User: The target is a nitroreductase family deazaflavin-dependent oxidoreductase from Chloroflexota.

Target sequence: MEQKQPSPPRGLSKLFFRLPIWLYRLGLGGILGGRFLLINHIGRKSGQPRQAVVEVVRHDEASGTYIVCSGFGEEAQWFQNLMHTPDVTIQVGRRSLAVHAERLPAVAGGDEMVDYARRHPKSAAELAKFMGFTVDGSDADYRAVGETLPFVAFHSRG

Starting minibinder: FDEYEEFKKQFKKLLEYLKKKGVVSKKDIKYALKRLERKYKKFLKEKGLKTAKSFELFLADLRQ

Expert: All structures and outcomes here come from a prediction model, and real binding may differ.

User: What happens with aspartate in place of the binder's Tyr17?

Expert: Tyr17, in the first helix, hydrogen-bonds to the target's Glu126. Predicted binding is about the same after the replacement, so the starting design stays. Asp17 makes no lasting contact, which suggests that the hydrogen bond contributes little.

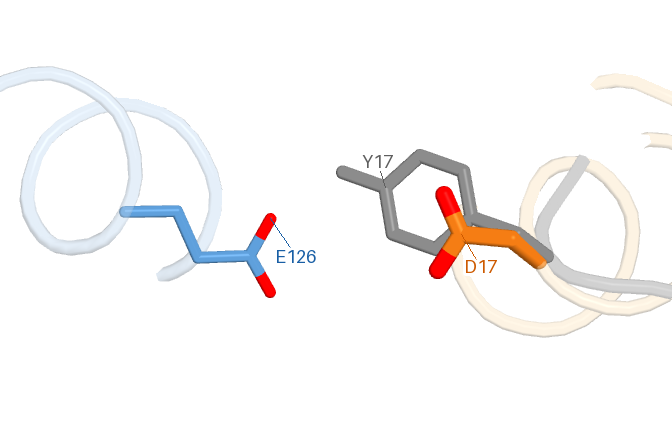
Aspartate in place of Tyr17 beside target Glu126, with the old side chain gray, the new one orange and the target blue. Throughout, dashed lines are the polar contacts of just the one model drawn; the description keeps to bonds found in a majority of the models.

User: How about tryptophan in place of Val23 and isoleucine in place of Val24?

Expert: Both sit in the loop after the first helix, Val23 against the target's Leu32, Arg35 and Phe36, and Val24 against its Ile31. The pair comes out behind in the prediction and is dropped. Trp23 loses target Leu32, Ile24 only grazes Ile31, and target Phe16 trades binder Gln10 for Leu14. Larger side chains may fit this patch less well.

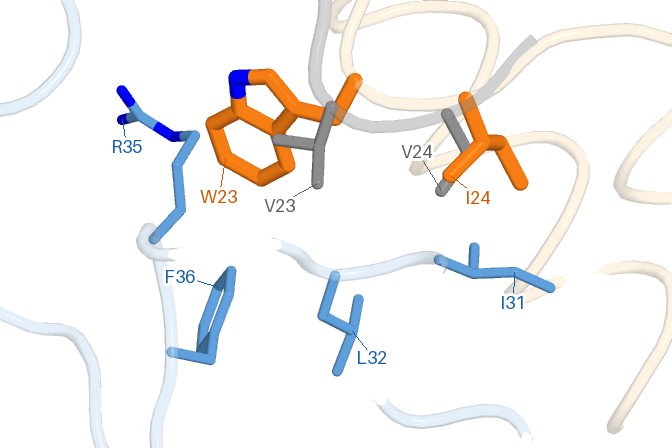
Tryptophan and isoleucine in place of Val23 and Val24, with target Ile31, Leu32, Arg35 and Phe36.

User: And valine in place of Leu14, with tyrosine in place of Arg63?

Expert: Leu14, in the first helix, rests on the target's Leu19 and Pro20. Arg63, in the third, touches target Arg25, close to its positive charge and that of Arg18. The calculation disfavors this trial, so it is set aside. Val14 keeps both partners and, with Tyr17, takes over target Phe16 from Gln10, while Tyr63 merely brushes Arg18. Lost packing against Arg25 may outweigh any relief from repulsion, though the valine could also be responsible.

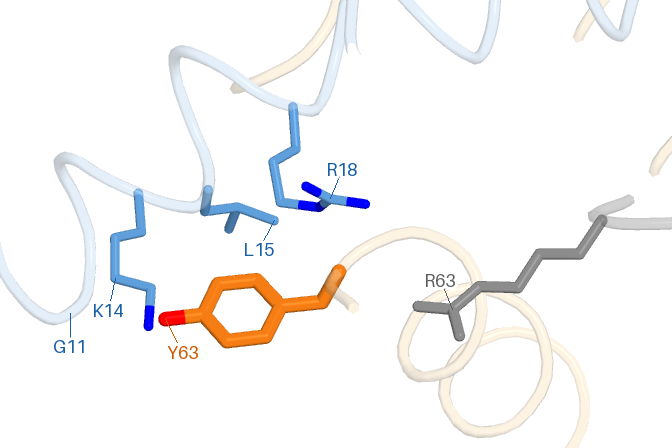
Tyrosine in place of Arg63, the old binder overlaid on the new pose, with target Lys14, Leu15 and Arg18.

User: What does arginine in place of Gln10 do?

Expert: Gln10, in the first helix, lies against the target's Phe16. Arginine comes out ahead in the prediction and joins the best design so far. It only skims the target's Leu15 and Leu19, so the contacts do not explain the gain.

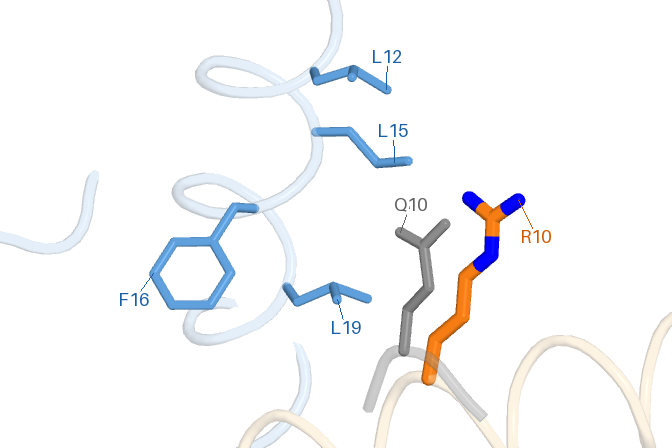
Arginine in place of Gln10, with target Leu15, Phe16 and Leu19.

User: What about alanine in place of Lys13?

Expert: Lys13, also in the first helix, has no regular partner on the target. The prediction is essentially level, and lysine stays. Alanine finds no partner either, so this side chain probably matters little to the interface.

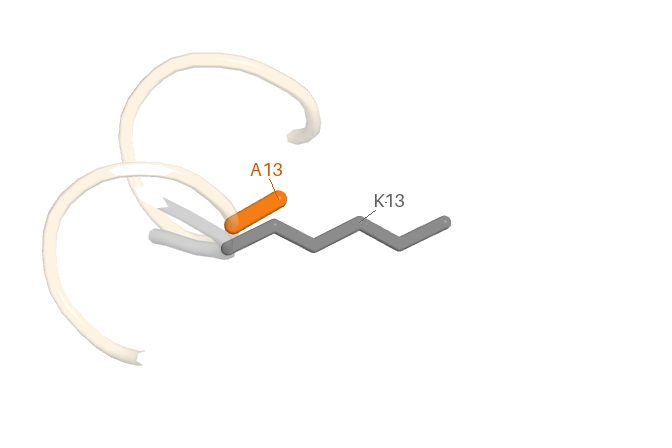
Alanine in place of Lys13, with no target residue near enough to draw.

User: How does methionine in place of Tyr31 fare, with asparagine in place of the binder's Arg35?

Expert: Both original residues, in the second helix, touch the target's Leu28. The arginine also meets target Leu26 and hydrogen-bonds to its backbone. By the model, this variant is far less likely to bind, and it is discarded. It cannot be placed reliably on the target. Asparagine may be too short to reach the backbone, or the tyrosine ring may be missed.

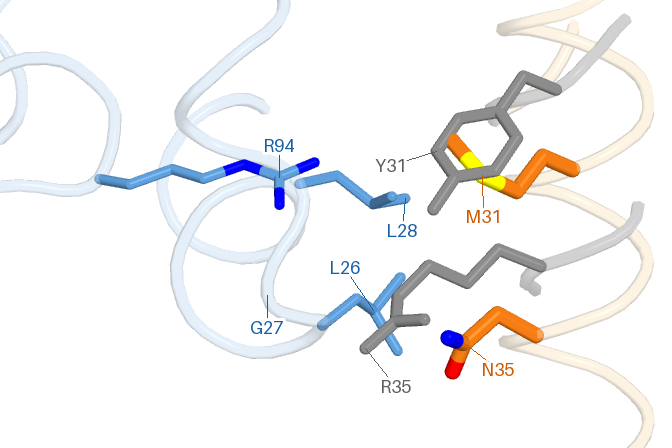
Methionine and asparagine in place of binder Tyr31 and Arg35, with target Leu26, Gly27 and Leu28.

User: Take asparagine in place of Val23 and isoleucine in place of Arg63.

Expert: Val23 nestles among the target's Leu32, Arg35 and Phe36, while Arg63 touches its Arg25. Predicted binding is much weaker, and neither is kept. No dependable arrangement emerges. Burying a polar amide in a largely oily patch is a plausible cost, but the isoleucine may contribute.

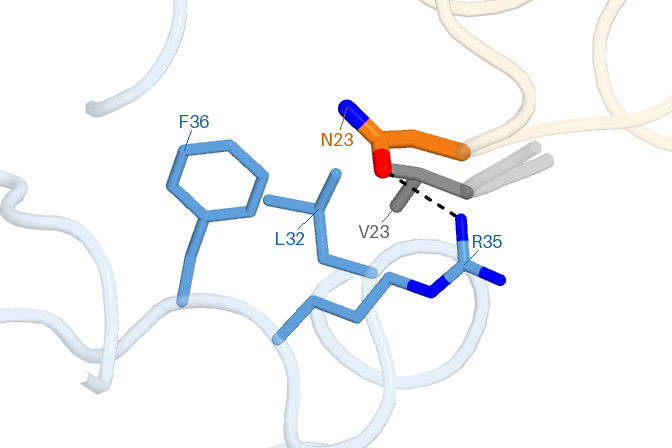
Asparagine in place of Val23, with target Leu32, Arg35 and Phe36.

User: What of methionine in place of Lys21 and lysine in place of Ala32?

Expert: In the best design so far, first-helix Lys21 forms a salt bridge with target Glu126, and second-helix Ala32 touches target Leu28. This pair falls far behind in the prediction and is dropped. Its position on the target is uncertain. Removing the salt bridge could hurt, as could crowding a long, charged side chain against leucine.

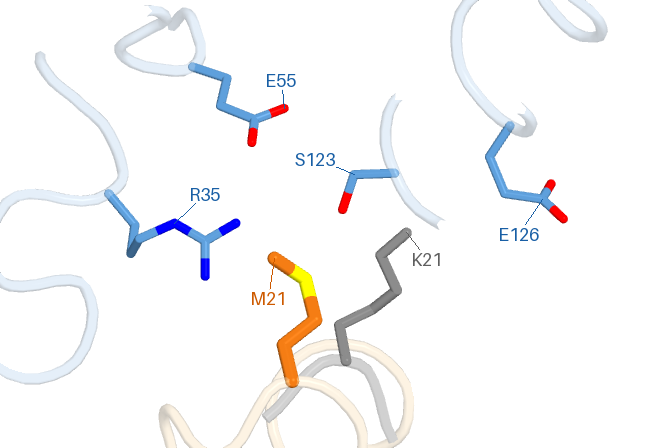
Methionine in place of Lys21, with target Ser123 and Glu126.

User: And lysine in place of the binder's Arg35, with asparagine in place of Arg63?

Expert: Arg35 touches target Leu26 and Leu28 and bonds to the Leu26 backbone, while Arg63 lies against target Arg25. The calculation has no real preference, so both arginines stay. Lys35 retains the backbone bond and the Leu28 contact, Asn63 touches and hydrogen-bonds to Arg25, and binder Leu15 picks up target Leu23. Another hydrogen-bond donor can apparently serve at position 35.

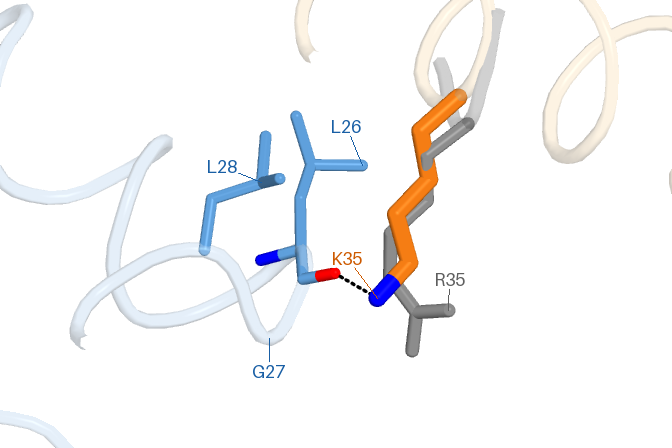
Lysine in place of binder Arg35, with target Leu26, Gly27 and Leu28.

User: What follows from leucine in place of Phe11 and lysine in place of Arg63?

Expert: Phe11, in the first helix, spans the target's Trp22, Leu23 and Leu26, and Arg63 adjoins its Arg25. Predicted binding is stronger, and both replacements are carried forward. Leu11 touches only target Leu23, which binder Leu15 now also meets. Lys63 adds target Trp22 while staying against the like-charged Arg25. The smaller side chains may let the helices settle better, but neither can be credited alone.

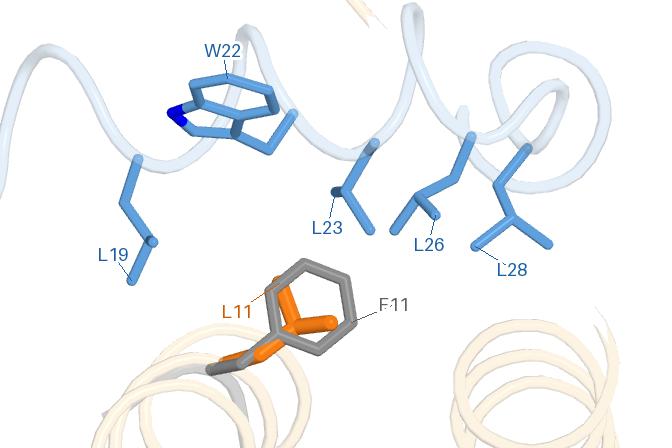
Leucine in place of Phe11, with target Trp22, Leu23 and Leu26.

User: How about methionine in place of the binder's Leu15 and leucine in place of Lys63?

Expert: Leu15, in the first helix, contacts target Leu23, and Lys63 lies along target Trp22 and Arg25. The calculation strongly disfavors the pair, which is not kept. With no trustworthy placement, the cause is unclear. Flexible methionine may fill the space less neatly, or leucine may suit the charged surroundings of Arg25 poorly.

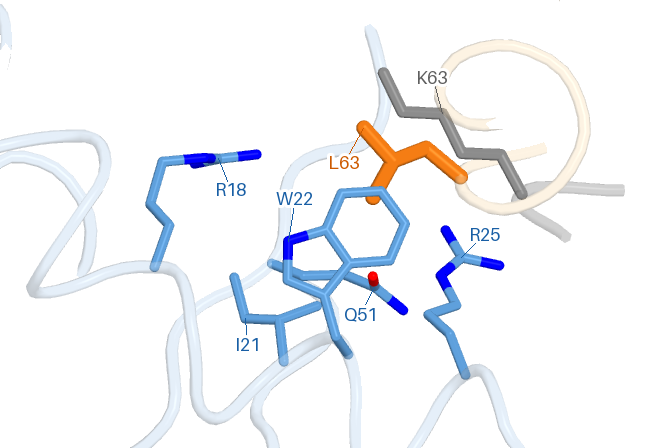
Leucine in place of Lys63, with target Arg18, Trp22 and Arg25.

User: Consider tyrosine in place of Phe7 and glutamate in place of Asp28.

Expert: First-helix Phe7 presses on the target's Leu19 and Trp22, and second-helix Asp28 on its Ile31. Binding becomes much less likely, by the model, so the old residues stay. No clear binding position is found. Both replacements are conservative, yet an added hydroxyl or a longer acidic side chain may be hard to accommodate against nonpolar surface.

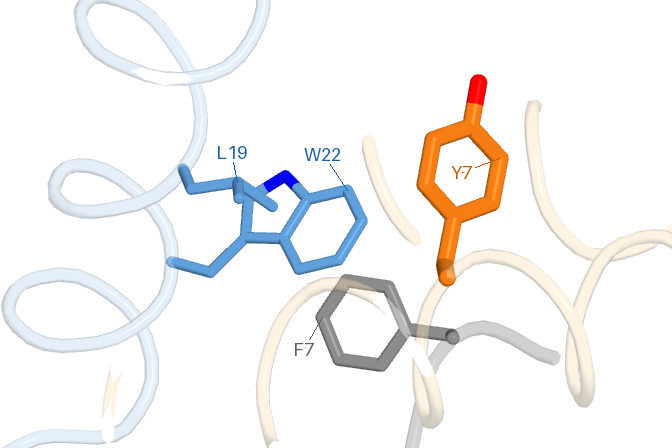
Tyrosine in place of Phe7, with target Leu19 and Trp22.

User: What about glycine in place of Arg10 and histidine in place of the binder's Arg35?

Expert: Arg10 just grazes target Leu19, while Arg35 bonds to the target's Leu26 backbone and touches its Leu28. The prediction is roughly a tie, and the best design so far is unchanged. Gly10 also grazes Leu19, His35 preserves both interactions and adds packing against Leu26, and binder Leu14 gains target Phe16. Histidine seems able to do the arginine's job at the backbone.

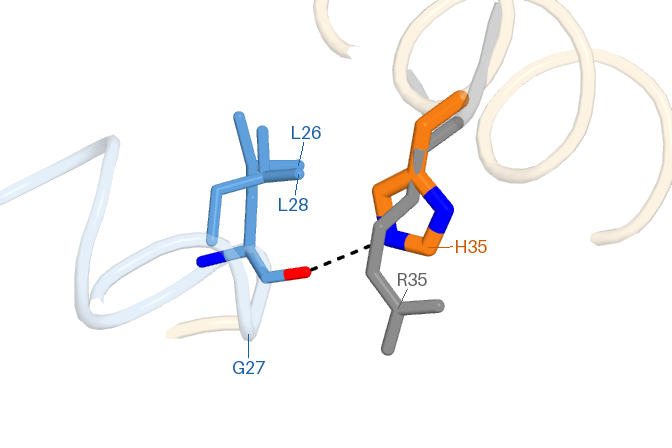
Histidine in place of binder Arg35, with target Leu26, Gly27 and Leu28.

User: And aspartate in place of Val24, with alanine in place of Leu62?

Expert: Val24, in the loop, covers target Ile31. Leu62, in the third helix, sits against target Trp22 and Leu26. The variant lands far behind in the prediction and is discarded. The model cannot settle on a complex. A charge beside isoleucine and a gap left by alanine could each undermine hydrophobic packing.

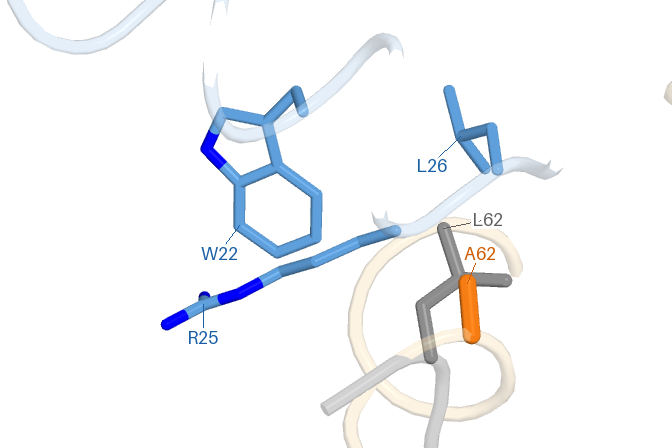
Alanine in place of Leu62, with target Trp22, Arg25 and Leu26.

User: What happens with alanine in place of Leu14 and leucine in place of Phe58?

Expert: Leu14 covers the target's Leu19 and Pro20, while third-helix Phe58 lightly touches its Leu26. Predicted binding weakens sharply, and neither is kept. The placement is too uncertain to show new contacts. Both replacements remove nonpolar bulk, which may loosen the interface or the binder's own core.

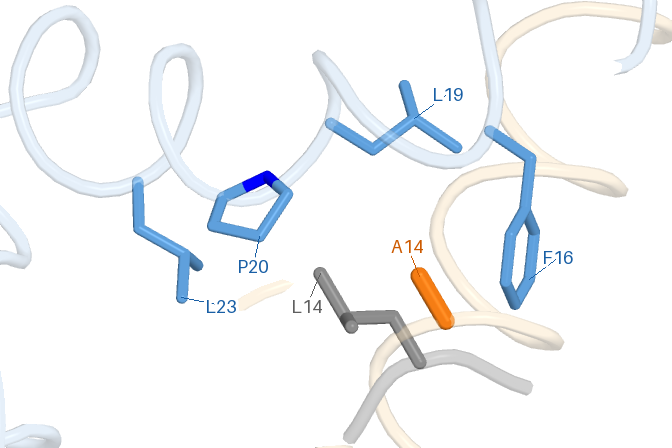
Alanine in place of Leu14, with target Phe16, Leu19, Pro20 and Leu23.

User: How does glutamine in place of Leu18 fare, with methionine in place of Leu36?

Expert: First-helix Leu18 meets target Phe36, and second-helix Leu36 meets target Leu26. This trial is heavily disfavored by the calculation and is dropped. Both new residues keep those partners, and binder Lys21 adds target Ser123, so the contacts do not account for the loss. Polar glutamine may simply be a poorer neighbor for an aromatic ring.

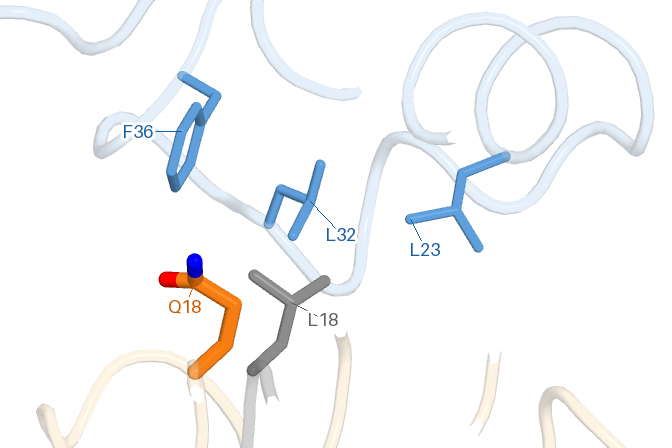
Glutamine in place of Leu18, with target Leu23, Leu32 and Phe36.

User: What of histidine in place of the binder's Arg35 and glycine in place of Thr51?

Expert: Arg35 bonds to the target's Leu26 backbone and touches its Leu28. Thr51, in the loop before the third helix, has no lasting target contact. The calculation favors this pair, making it the best design so far. His35 keeps both interactions, Gly51 stays off the interface, and binder Phe58 now rests on Leu26. Glycine may help the loop position the third helix, though neither replacement is tested alone.

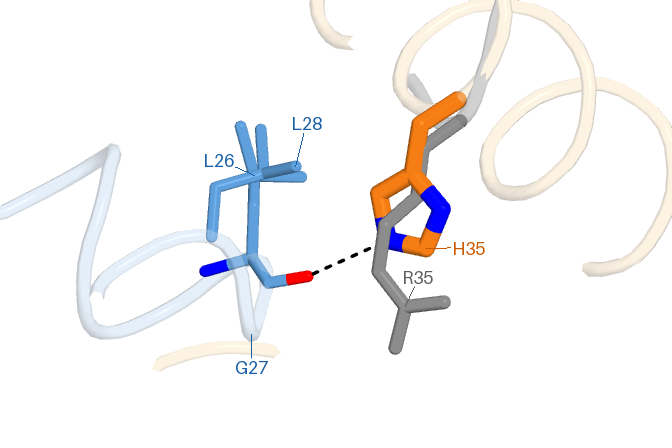
Histidine in place of binder Arg35, beside target Leu26, Gly27 and Leu28.

User: And glutamine in place of Tyr31, with alanine in place of Leu62?

Expert: Tyr31 lies on target Leu28, and Leu62 on target Trp22 and Leu26. Predicted binding is far weaker, so neither is kept. Gln31 loses steady contact, and Ala62 only skims Trp22, Arg25 and Leu26. Binder Leu36 loses Leu26, and Lys63 loses Trp22. Meanwhile, binder Glu6 and Arg10 gain target Phe16, and Leu59 gains target Leu15. The binder may be shifting as it loses its hydrophobic grip.

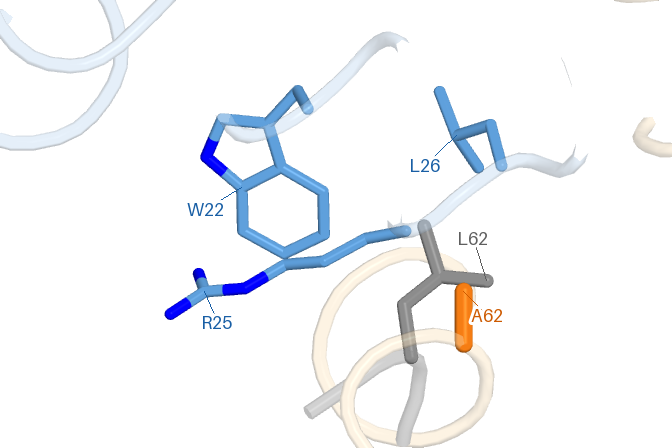
Alanine in place of Leu62, beside target Trp22, Arg25 and Leu26.

User: Which design is best overall, and what does this target want?

Expert: The best carries Arg10, Leu11, His35, Gly51 and Lys63. It comes out far ahead of the start in the prediction, with a confidently modelled interface.

Final sequence: FDEYEEFKKRLKKLLEYLKKKGVVSKKDIKYALKHLERKYKKFLKEKGLKGAKSFELFLADLKQ

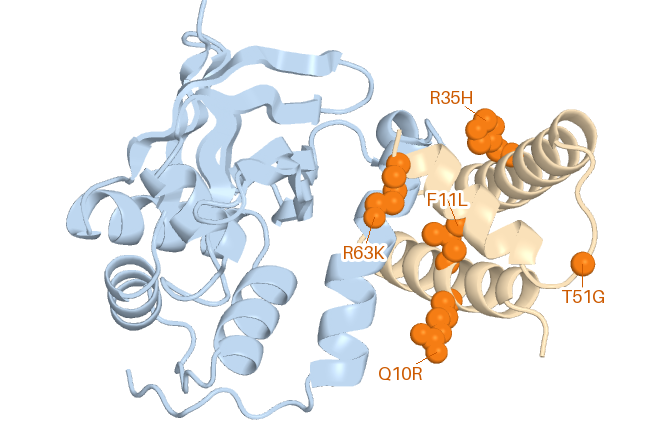
The final complex, target pale blue and binder pale orange, with side chains that differ from the start as orange spheres.

The predictions favor closely fitting nonpolar side chains over the target's helical surface from Leu15 to Leu32 and its Phe36. On the binder, that means Phe7 and leucines 11, 14, 15 and 18 in the first helix, valines 23 and 24 in the loop, Tyr31, a small Ala32 and Leu36 in the second helix, and Phe58, Leu59 and Leu62 in the third.

They also favor a donor at binder position 35 that reaches the target's Leu26 backbone, as histidine, arginine and lysine all do. Lys21 offers a salt bridge to target Glu126, while Tyr17's hydrogen bond looks dispensable. At position 63, lysine, arginine or asparagine appears preferable to a hydrophobic residue. Arginine is favored over glutamine at 10, for no evident reason.

Most replacements come in pairs, so individual blame is tentative. Still, the predictions argue against enlarging the loop valines, trimming Leu14 or Leu62, or adding polar groups to the hydrophobic contacts.